Binder design against the archaeal H/ACA protein Gar1

The target is Gar1 from an unclassified Candidatus Bathyarchaeota archaeon, a subunit of the H/ACA RNA-protein complex that converts uridine to pseudouridine. The site is a patch of β-strands and their adjoining loops.

Target sequence, possibly one domain of the protein: MRRSDGFLYPCSITGDNLNRIGRVLHISPSGKAVLKAETVPRIGDTVLNGKGRVVGRVFDILGPVDSPYVEVEVESKRKIVGRLLYVSPKPKNLKRKVKRRKPR

Starting binder, 72 residues: SKYYLGRPSVQKMLRILREAMEEARKQGKSPDEEMMKAIIAENAPKDLKSEKERREFAERNLEFYMHIMAAQ

Predicted starting complex, target first:
């Protein structure tokens, strides 16, 4: 279904501080949430859900450089598969917010 | 390099899976089934209560590890 007015997501509505890293695909044997990275975070970055609540930290990055996976050490594995996860912006990520005065 | 290798624990799992696959082929067994057994044996979550849940866990993880192995 196409977006009729562009109310798709928080990052298109406001200059929110969350940078999306990806959707949880599954849980690893060591209990980490595995995501396919849309944006590559740093190991140790604080990981948040879509409501801004901390759910864990980036544990590892693995796979092809142009299509890597991210493992997140999560506080709870309950209902996390299928969720979108985010990291707090770093200085270079915050610059997108300032520079995004694009016409629509 | 052009590849994130991951922590040593990931490389250990990949080695275990390659060994399971090779041994299965020597014995005429299913490589996929033997690799899934290895995933469960290495570290199965205790909160998986049914054989169905354990198999789904193993299948998802096998797909993931196979994708990583194929890209190396």
């Amino acid at each position: 279904m196409r977006r009729s007015d562009g109310f798709l997501y928080p990052c298109s509505i406001t200059g929110d501080n969350l940078n999306r890293i990806g959707r949880v695909l599954h849980i690893s044997p060591s209990g980490k949430a595995v995501l396919k990275a849309e944006t590559v975070p740093r190991i140790g970055d604080t990981v948040l859900n879509g409501k801004g609540r901390v759910v864990g930290r980036v544990f590892d990055i693995l796979g092809p450089v142009d299509s890597p996976y991210v493992e997140v050490e999560v506080e709870s594995k309950r209902k996390i598969v299928g969720r979108l996860l985010y990291v707090s912006p770093k200085p270079k990520n915050l610059k997108r917010k300032v520079k995004r005065r694009k016409p629509r | 390099s052009k590849y994130y290798l991951g922590r040593p624990s990931v490389q250990k799992m990949l080695r275990i899976l390659r060994e399971a696959m090779e041994e299965a082929r020597k014995q005429g067994k299913s490589p996929d089934e033997e690799m899934m057994k290895a995933i469960i044996a290495e570290n199965a979550p205790k909160d998986l209560k049914s054989e169905k849940e354990r198999r789904e866990f193993a299948e998802r993880n096998l797909e993931f590890y196979m994708h990583i192995m194929a890209a190396q």

On the target, the strands present His26, Val34, Phe59, Leu62, Tyr69 and the acidic Asp60 and Glu71, while the loops add Pro29 and the stretch from Gly63 to Val65. The binder meets them mainly with its N-terminal loop, helix 1 and helix 3. All structures and binding outcomes here come from prediction, and none has been measured. Each step is compared with the parent sequence, the best design up to that point.

Step 1, V10N, is predicted to impair binding. The binder's Val10, in helix 1, rests against target Leu62. Exchanging that nonpolar contact for an amide may be costly in this background, but the variant cannot be placed reliably, so its contacts are unknown.

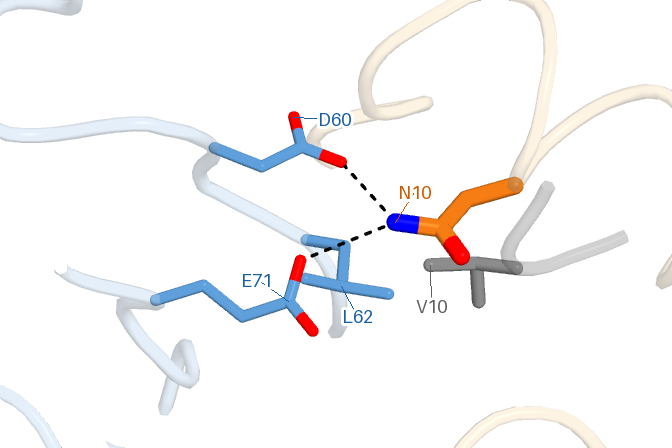
V10N near target Asp60, Leu62 and Glu71, with the old side chain gray, the new one orange and target residues blue. Dashes in these pictures mark polar contacts in a single prediction; the text goes by what most predictions agree on, which may be fewer bonds.

Step 2, K2R/Y4L, is a predicted loss. In the binder's N-terminal loop, Lys2 and Tyr4 form backbone hydrogen bonds with target Val65 and Gly63, and Tyr4 lies against Ile61, Leu62, Val65 and Pro68. Leucine may cover that surface less well, though the replacements are not separated and the pose is uncertain.

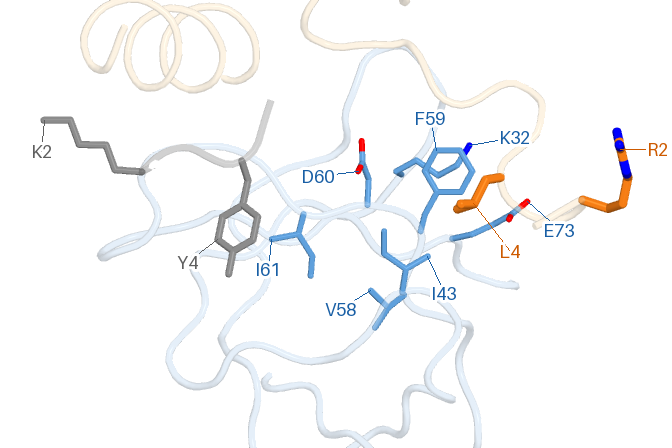
K2R/Y4L laid onto the parent's pose, with target residues including Phe59, Asp60 and Ile61.

With Y3F/F57L/F64N in step 3, predicted affinity falls sharply. The binder's Tyr3 lies on target Gly63 and Pro64, Phe57 on Ser28 and Pro29, and Phe64 on His26, Val34, Leu62 and Tyr69. A small amide is a plausible misfit for that last, largely nonpolar patch, but no dependable pose confirms it.

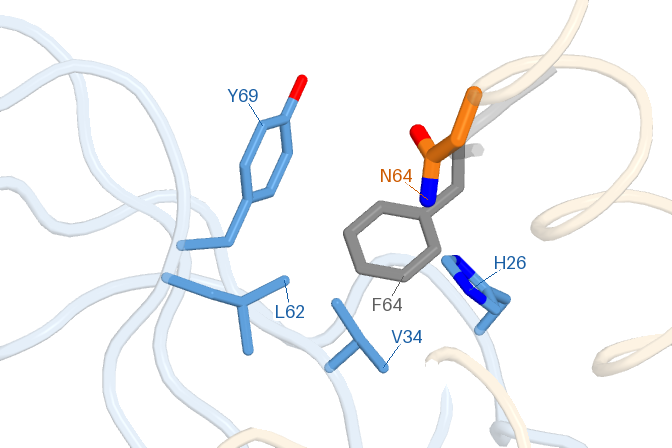
F64N laid onto the parent's pose, beside target His26, Val34, Leu62 and Tyr69.

Step 4 tries F57L alone, and it is a poorer predicted binder. Leucine may not reproduce the fit of this helix 3 ring against target Ser28 and Pro29. The binding mode is unresolved, so this does not establish that a ring is required.

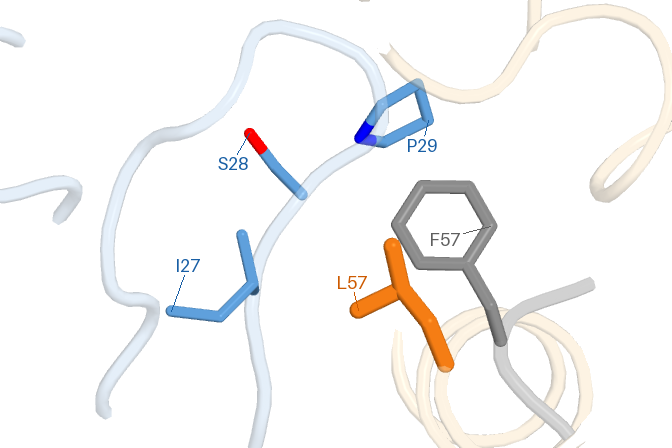
F57L beside target Ile27, Ser28 and Pro29.

Step 5, Y65H/A71L, brings a large predicted loss. Both positions are in helix 3 and face target prolines, Tyr65 touching Pro29 and Ala71 touching Pro64. Histidine offers less nonpolar surface and leucine needs more room, so either could explain why no clear pose emerges.

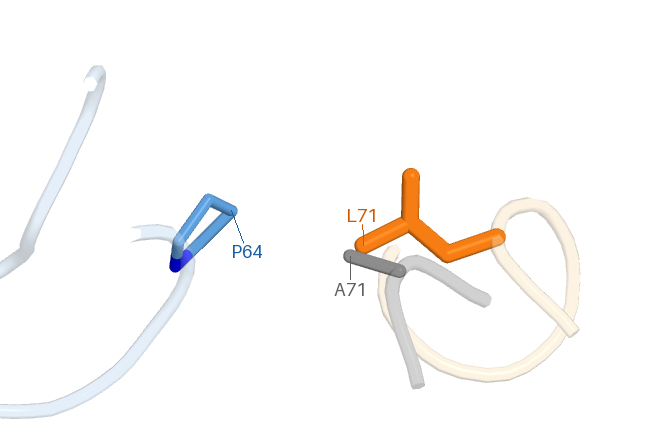
A71L laid onto the parent's pose, next to target Pro64.

In step 6, N43M/R60E/H67E is predicted to impair binding severely. The binder's loop residue Asn43 hydrogen-bonds to the backbone of target Pro29. In helix 3, Arg60 leans on target His26 and His67 hydrogen-bonds to Tyr69. Methionine has no side-chain donor, and the glutamates add negative charge near a site that already has acidic residues. Both explanations are tentative, as the variant's placement is unreliable.

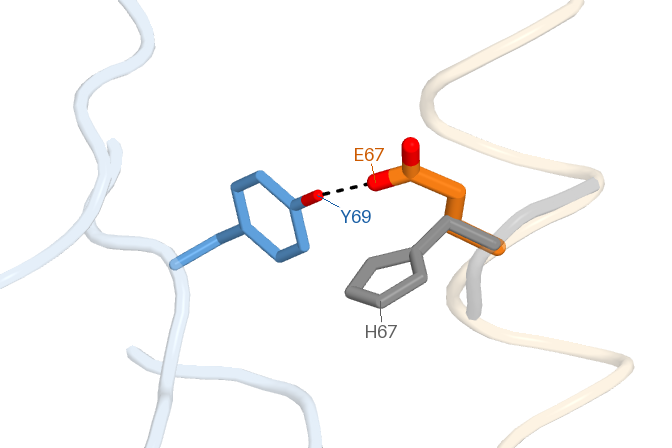
H67E beside target Tyr69.

Step 7, R7K/F57I/F64Y, is a much poorer predicted binder. The binder's Arg7, in the N-terminal loop, lies along target Phe59 and Asp60 and hydrogen-bonds to both. Lysine keeps the charge but has fewer donors, isoleucine removes the ring beside target Pro29, and tyrosine adds a hydroxyl near Val34 and Leu62. Without a trustworthy pose, their effects cannot be untangled.

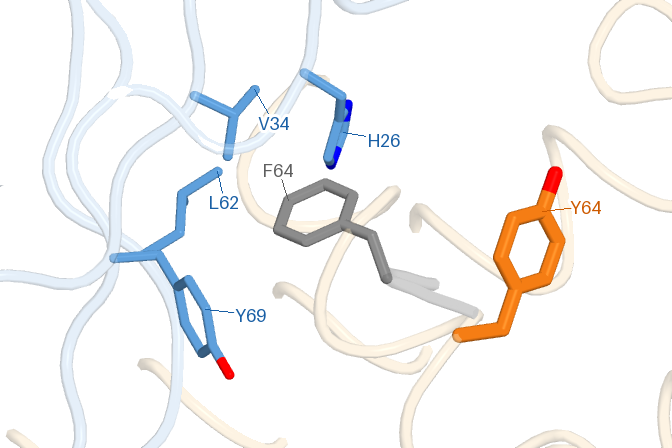
F64Y among target His26, Val34, Leu62 and Tyr69.

For step 8, L5P/G6P/R60E, predicted affinity drops steeply. The binder's Leu5 and Gly6 only graze the target strand around Leu62, but consecutive prolines could distort the loop between Tyr4 and Arg7. The charge opposite target His26 is also reversed again. No convincing complex is available to distinguish these causes.

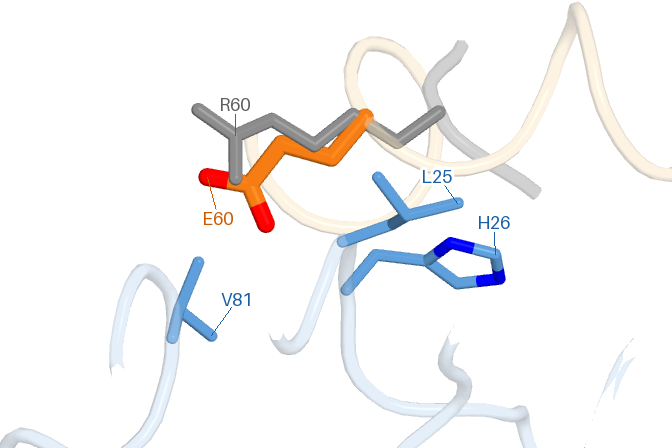
R60E laid onto the parent's pose, near target Leu25, His26 and Val81.

Step 9, R7H/M13L/F64Y, gives a large predicted loss. Histidine is shorter than Arg7 and mostly neutral, which may suit target Asp60 poorly. Leucine may miss the contact that Met13 makes from helix 1 to target Pro29. The pose is again uncertain, and the part played by the Tyr64 hydroxyl is unknown.

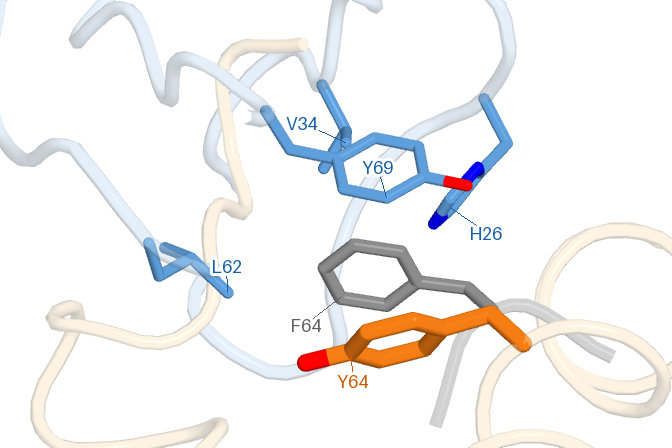
F64Y laid onto the parent's pose, with target His26, Val34, Leu62 and Tyr69.

Step 10, Y3R/Y65Q/I68L, is predicted to weaken binding greatly. It removes the binder's rings from target Pro64 and Pro29 and reshapes Ile68, which sits in helix 3 against target Leu62 and Tyr69. Aromatic faces stack well on proline, so their loss is a reasonable suspect, though the new contacts remain undefined.

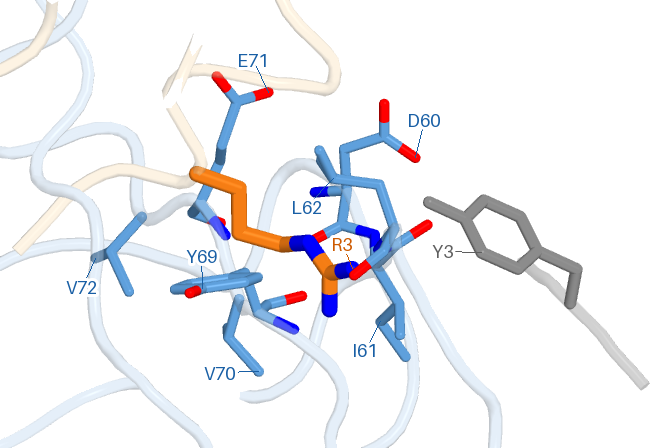
Y3R laid onto the parent's pose, with target residues including Asp60, Leu62, Tyr69 and Glu71.

Step 11 isolates R7K, and predicted affinity falls far below that of the parent sequence. The variant has no reliable placement. In this background, positive charge alone seems insufficient, perhaps because the guanidinium group better secures the loop to the backbone of target Phe59.

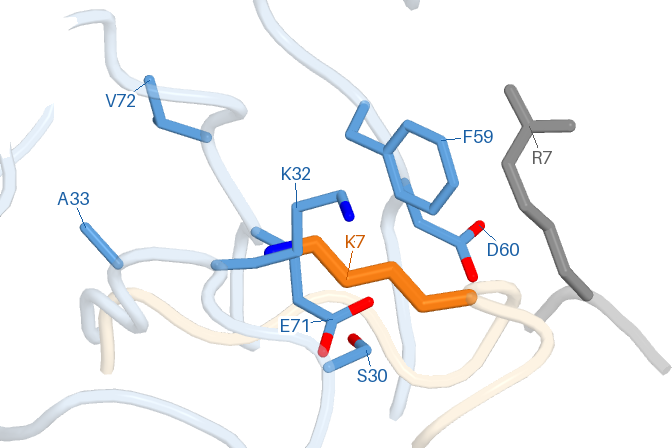
R7K laid onto the parent's pose, with target residues including Phe59, Asp60 and Glu71.

Step 12, Y3W/L5Y/F64G, is a poorer predicted binder. It adds bulk to the N-terminal loop near target Pro64 and Leu62 and removes the helix 3 ring that covers Val34, Leu62 and Tyr69. Glycine probably leaves a gap and loosens the helix, but the pose is too uncertain to tell. Nothing so far displaces the starting design.

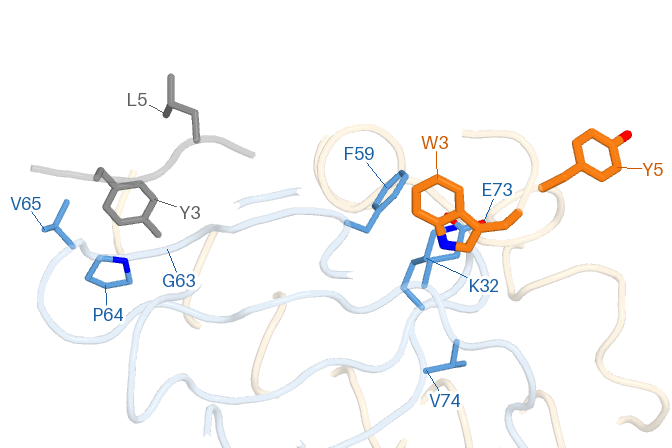
Y3W/L5Y laid onto the parent's pose, with target residues including Gly63, Pro64 and Val65.

Step 13, R7K/V10N/F64Y, is predicted to improve binding greatly and becomes the parent sequence. The binder's Asn10 still touches target Leu62 and now hydrogen-bonds to Asp60 and Glu71. Tyr64 keeps the contacts of the phenylalanine and adds its own hydrogen bond to Glu71. Lys7 stays against Phe59 and Asp60 but loses the bond to the Phe59 backbone, and binder Asn43 eases away from target Pro29.

V10N and R7K were each predicted losses alone, and F64Y appeared only in losing combinations, so the gain belongs to the set. A likely reading is that Asn10 and Tyr64, reaching from different helices, jointly satisfy the target's carboxylates.

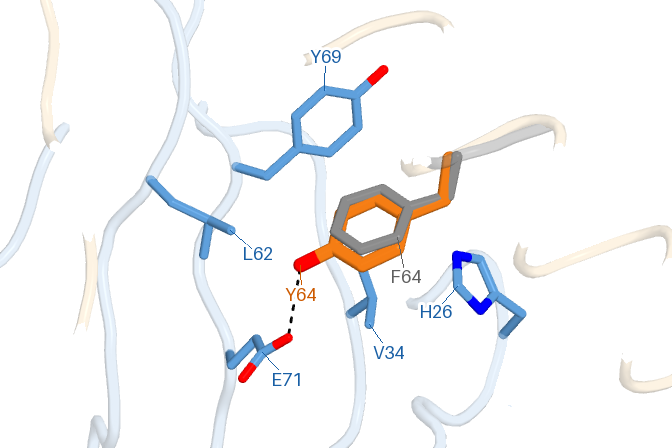
F64Y with target His26, Val34, Leu62, Tyr69 and Glu71.

In step 14, K2V/Y4V/N10F causes a large predicted loss. Phenylalanine cannot make the hydrogen bonds of Asn10 to target Asp60 and Glu71. The valines shorten side chains in the loop that runs along target Gly63 and Val65, including the broadly contacting Tyr4. Any of these could matter, and the variant's position is unresolved.

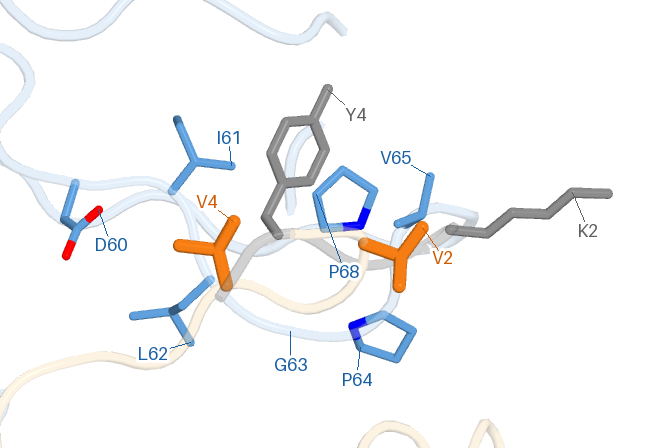
K2V/Y4V along the target stretch from Asp60 to Val65, with Pro68.

Step 15, Y4F/L5Y/Y65F, is predicted to impair binding strongly. The binder keeps its rings facing target Pro68 and Pro29 but loses their hydroxyls, and position 5 grows beside target Leu62. Neither hydroxyl has an identified bond to the target and no firm pose emerges, so the contacts do not explain the result.

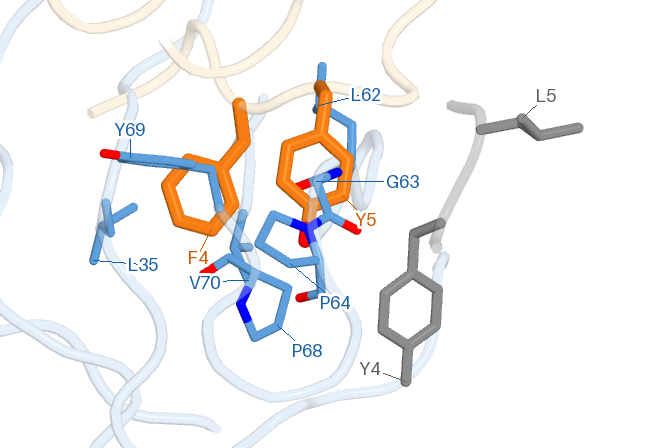
Y4F/L5Y laid onto the parent's pose, with target residues including Leu62, Pro64 and Pro68.

Step 16, Y3F alone, is a predicted gain and is carried forward. The binder's Phe3 lies on target Gly63 and Pro64 just as the tyrosine did. The ring appears sufficient here, though unchanged contacts leave the improvement unexplained. The result also suggests that the loss in step 3 came from the other replacements.

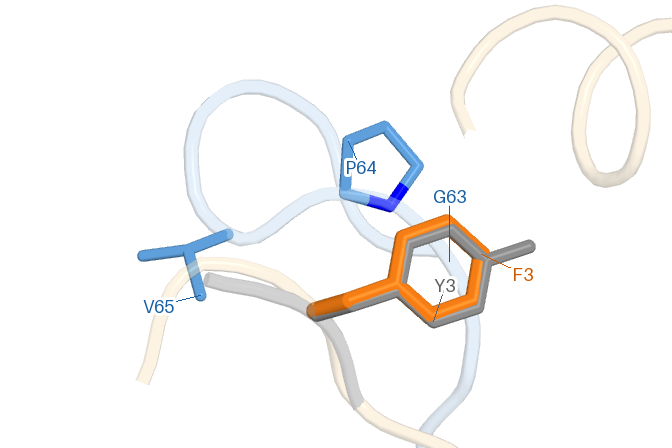
Y3F beside target Gly63, Pro64 and Val65.

With N43S/F57R in step 17, predicted affinity rises, and both replacements are kept. The binder's Ser43 sits against target Pro29, which Asn43 had been only brushing. Arg57 contacts target Ile27, whereas Phe57 lay on Ser28 and Pro29. Elsewhere, binder Lys7 bonds to the Phe59 backbone and reaches target Ile43, and binder Asp47 meets target Lys77. This suggests a small resettling of the interface that cannot be credited to either replacement alone.

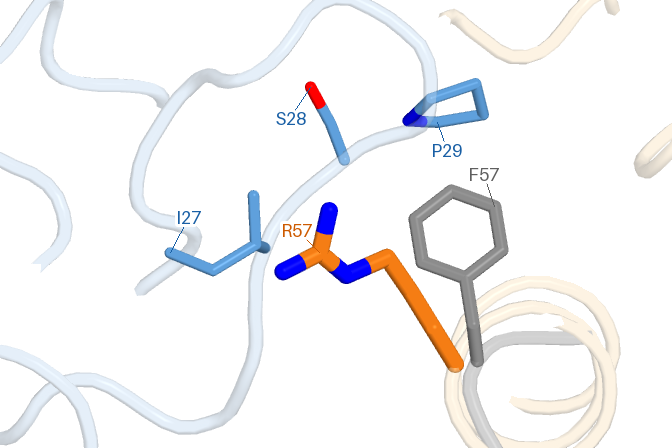
F57R beside target Ile27, Ser28 and Pro29.

The best design is this last one, Y3F/R7K/V10N/N43S/F57R/F64Y relative to the start. It is a far better predicted binder, and its interface is modelled with confidence.

Final sequence: SKFYLGKPSNQKMLRILREAMEEARKQGKSPDEEMMKAIIAESAPKDLKSEKERRERAERNLEYYMHIMAAQ

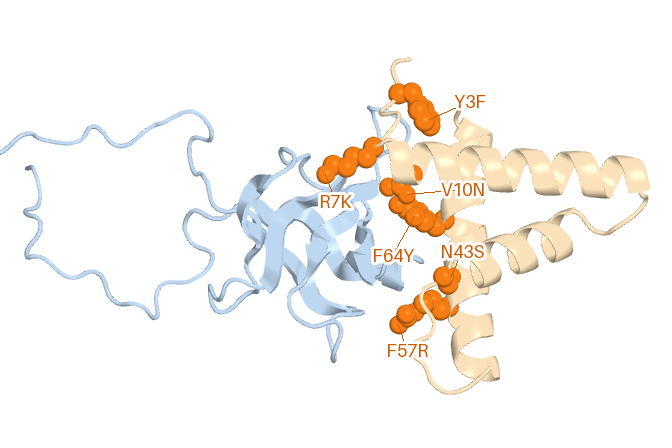
The final complex, with the target pale blue, the binder pale orange and side chains that differ from the start as orange spheres.

The predictions favor a binder that covers the target's nonpolar strand surface while supplying hydrogen-bond donors to Asp60 and Glu71. Binder Lys7, Asn10 and Tyr64 achieve this as a group, with the Tyr64 ring lying over target His26, Val34 and Tyr69. The favored N-terminal loop pairs its backbone with target Gly63 and Val65 and carries aromatic rings at positions 3 and 4, with phenylalanine preferred to tyrosine at 3. Around target Ile27 and Pro29, the models favor a small Ser43 paired with a long Arg57.

The best design also retains Asn61 and His67 as hydrogen-bond partners for target His26 and Tyr69, Arg60 against His26, Met13 and Tyr65 on Pro29, Ile68 on Leu62, and a compact Ala71 at Pro64. The predictions argue against introducing Lys7 or Asn10 alone, or leucine at 57. More tentatively, since these were tried only in combinations, they disfavor small residues at 4 or 64, prolines at 5 and 6, and glutamate at 60 or 67.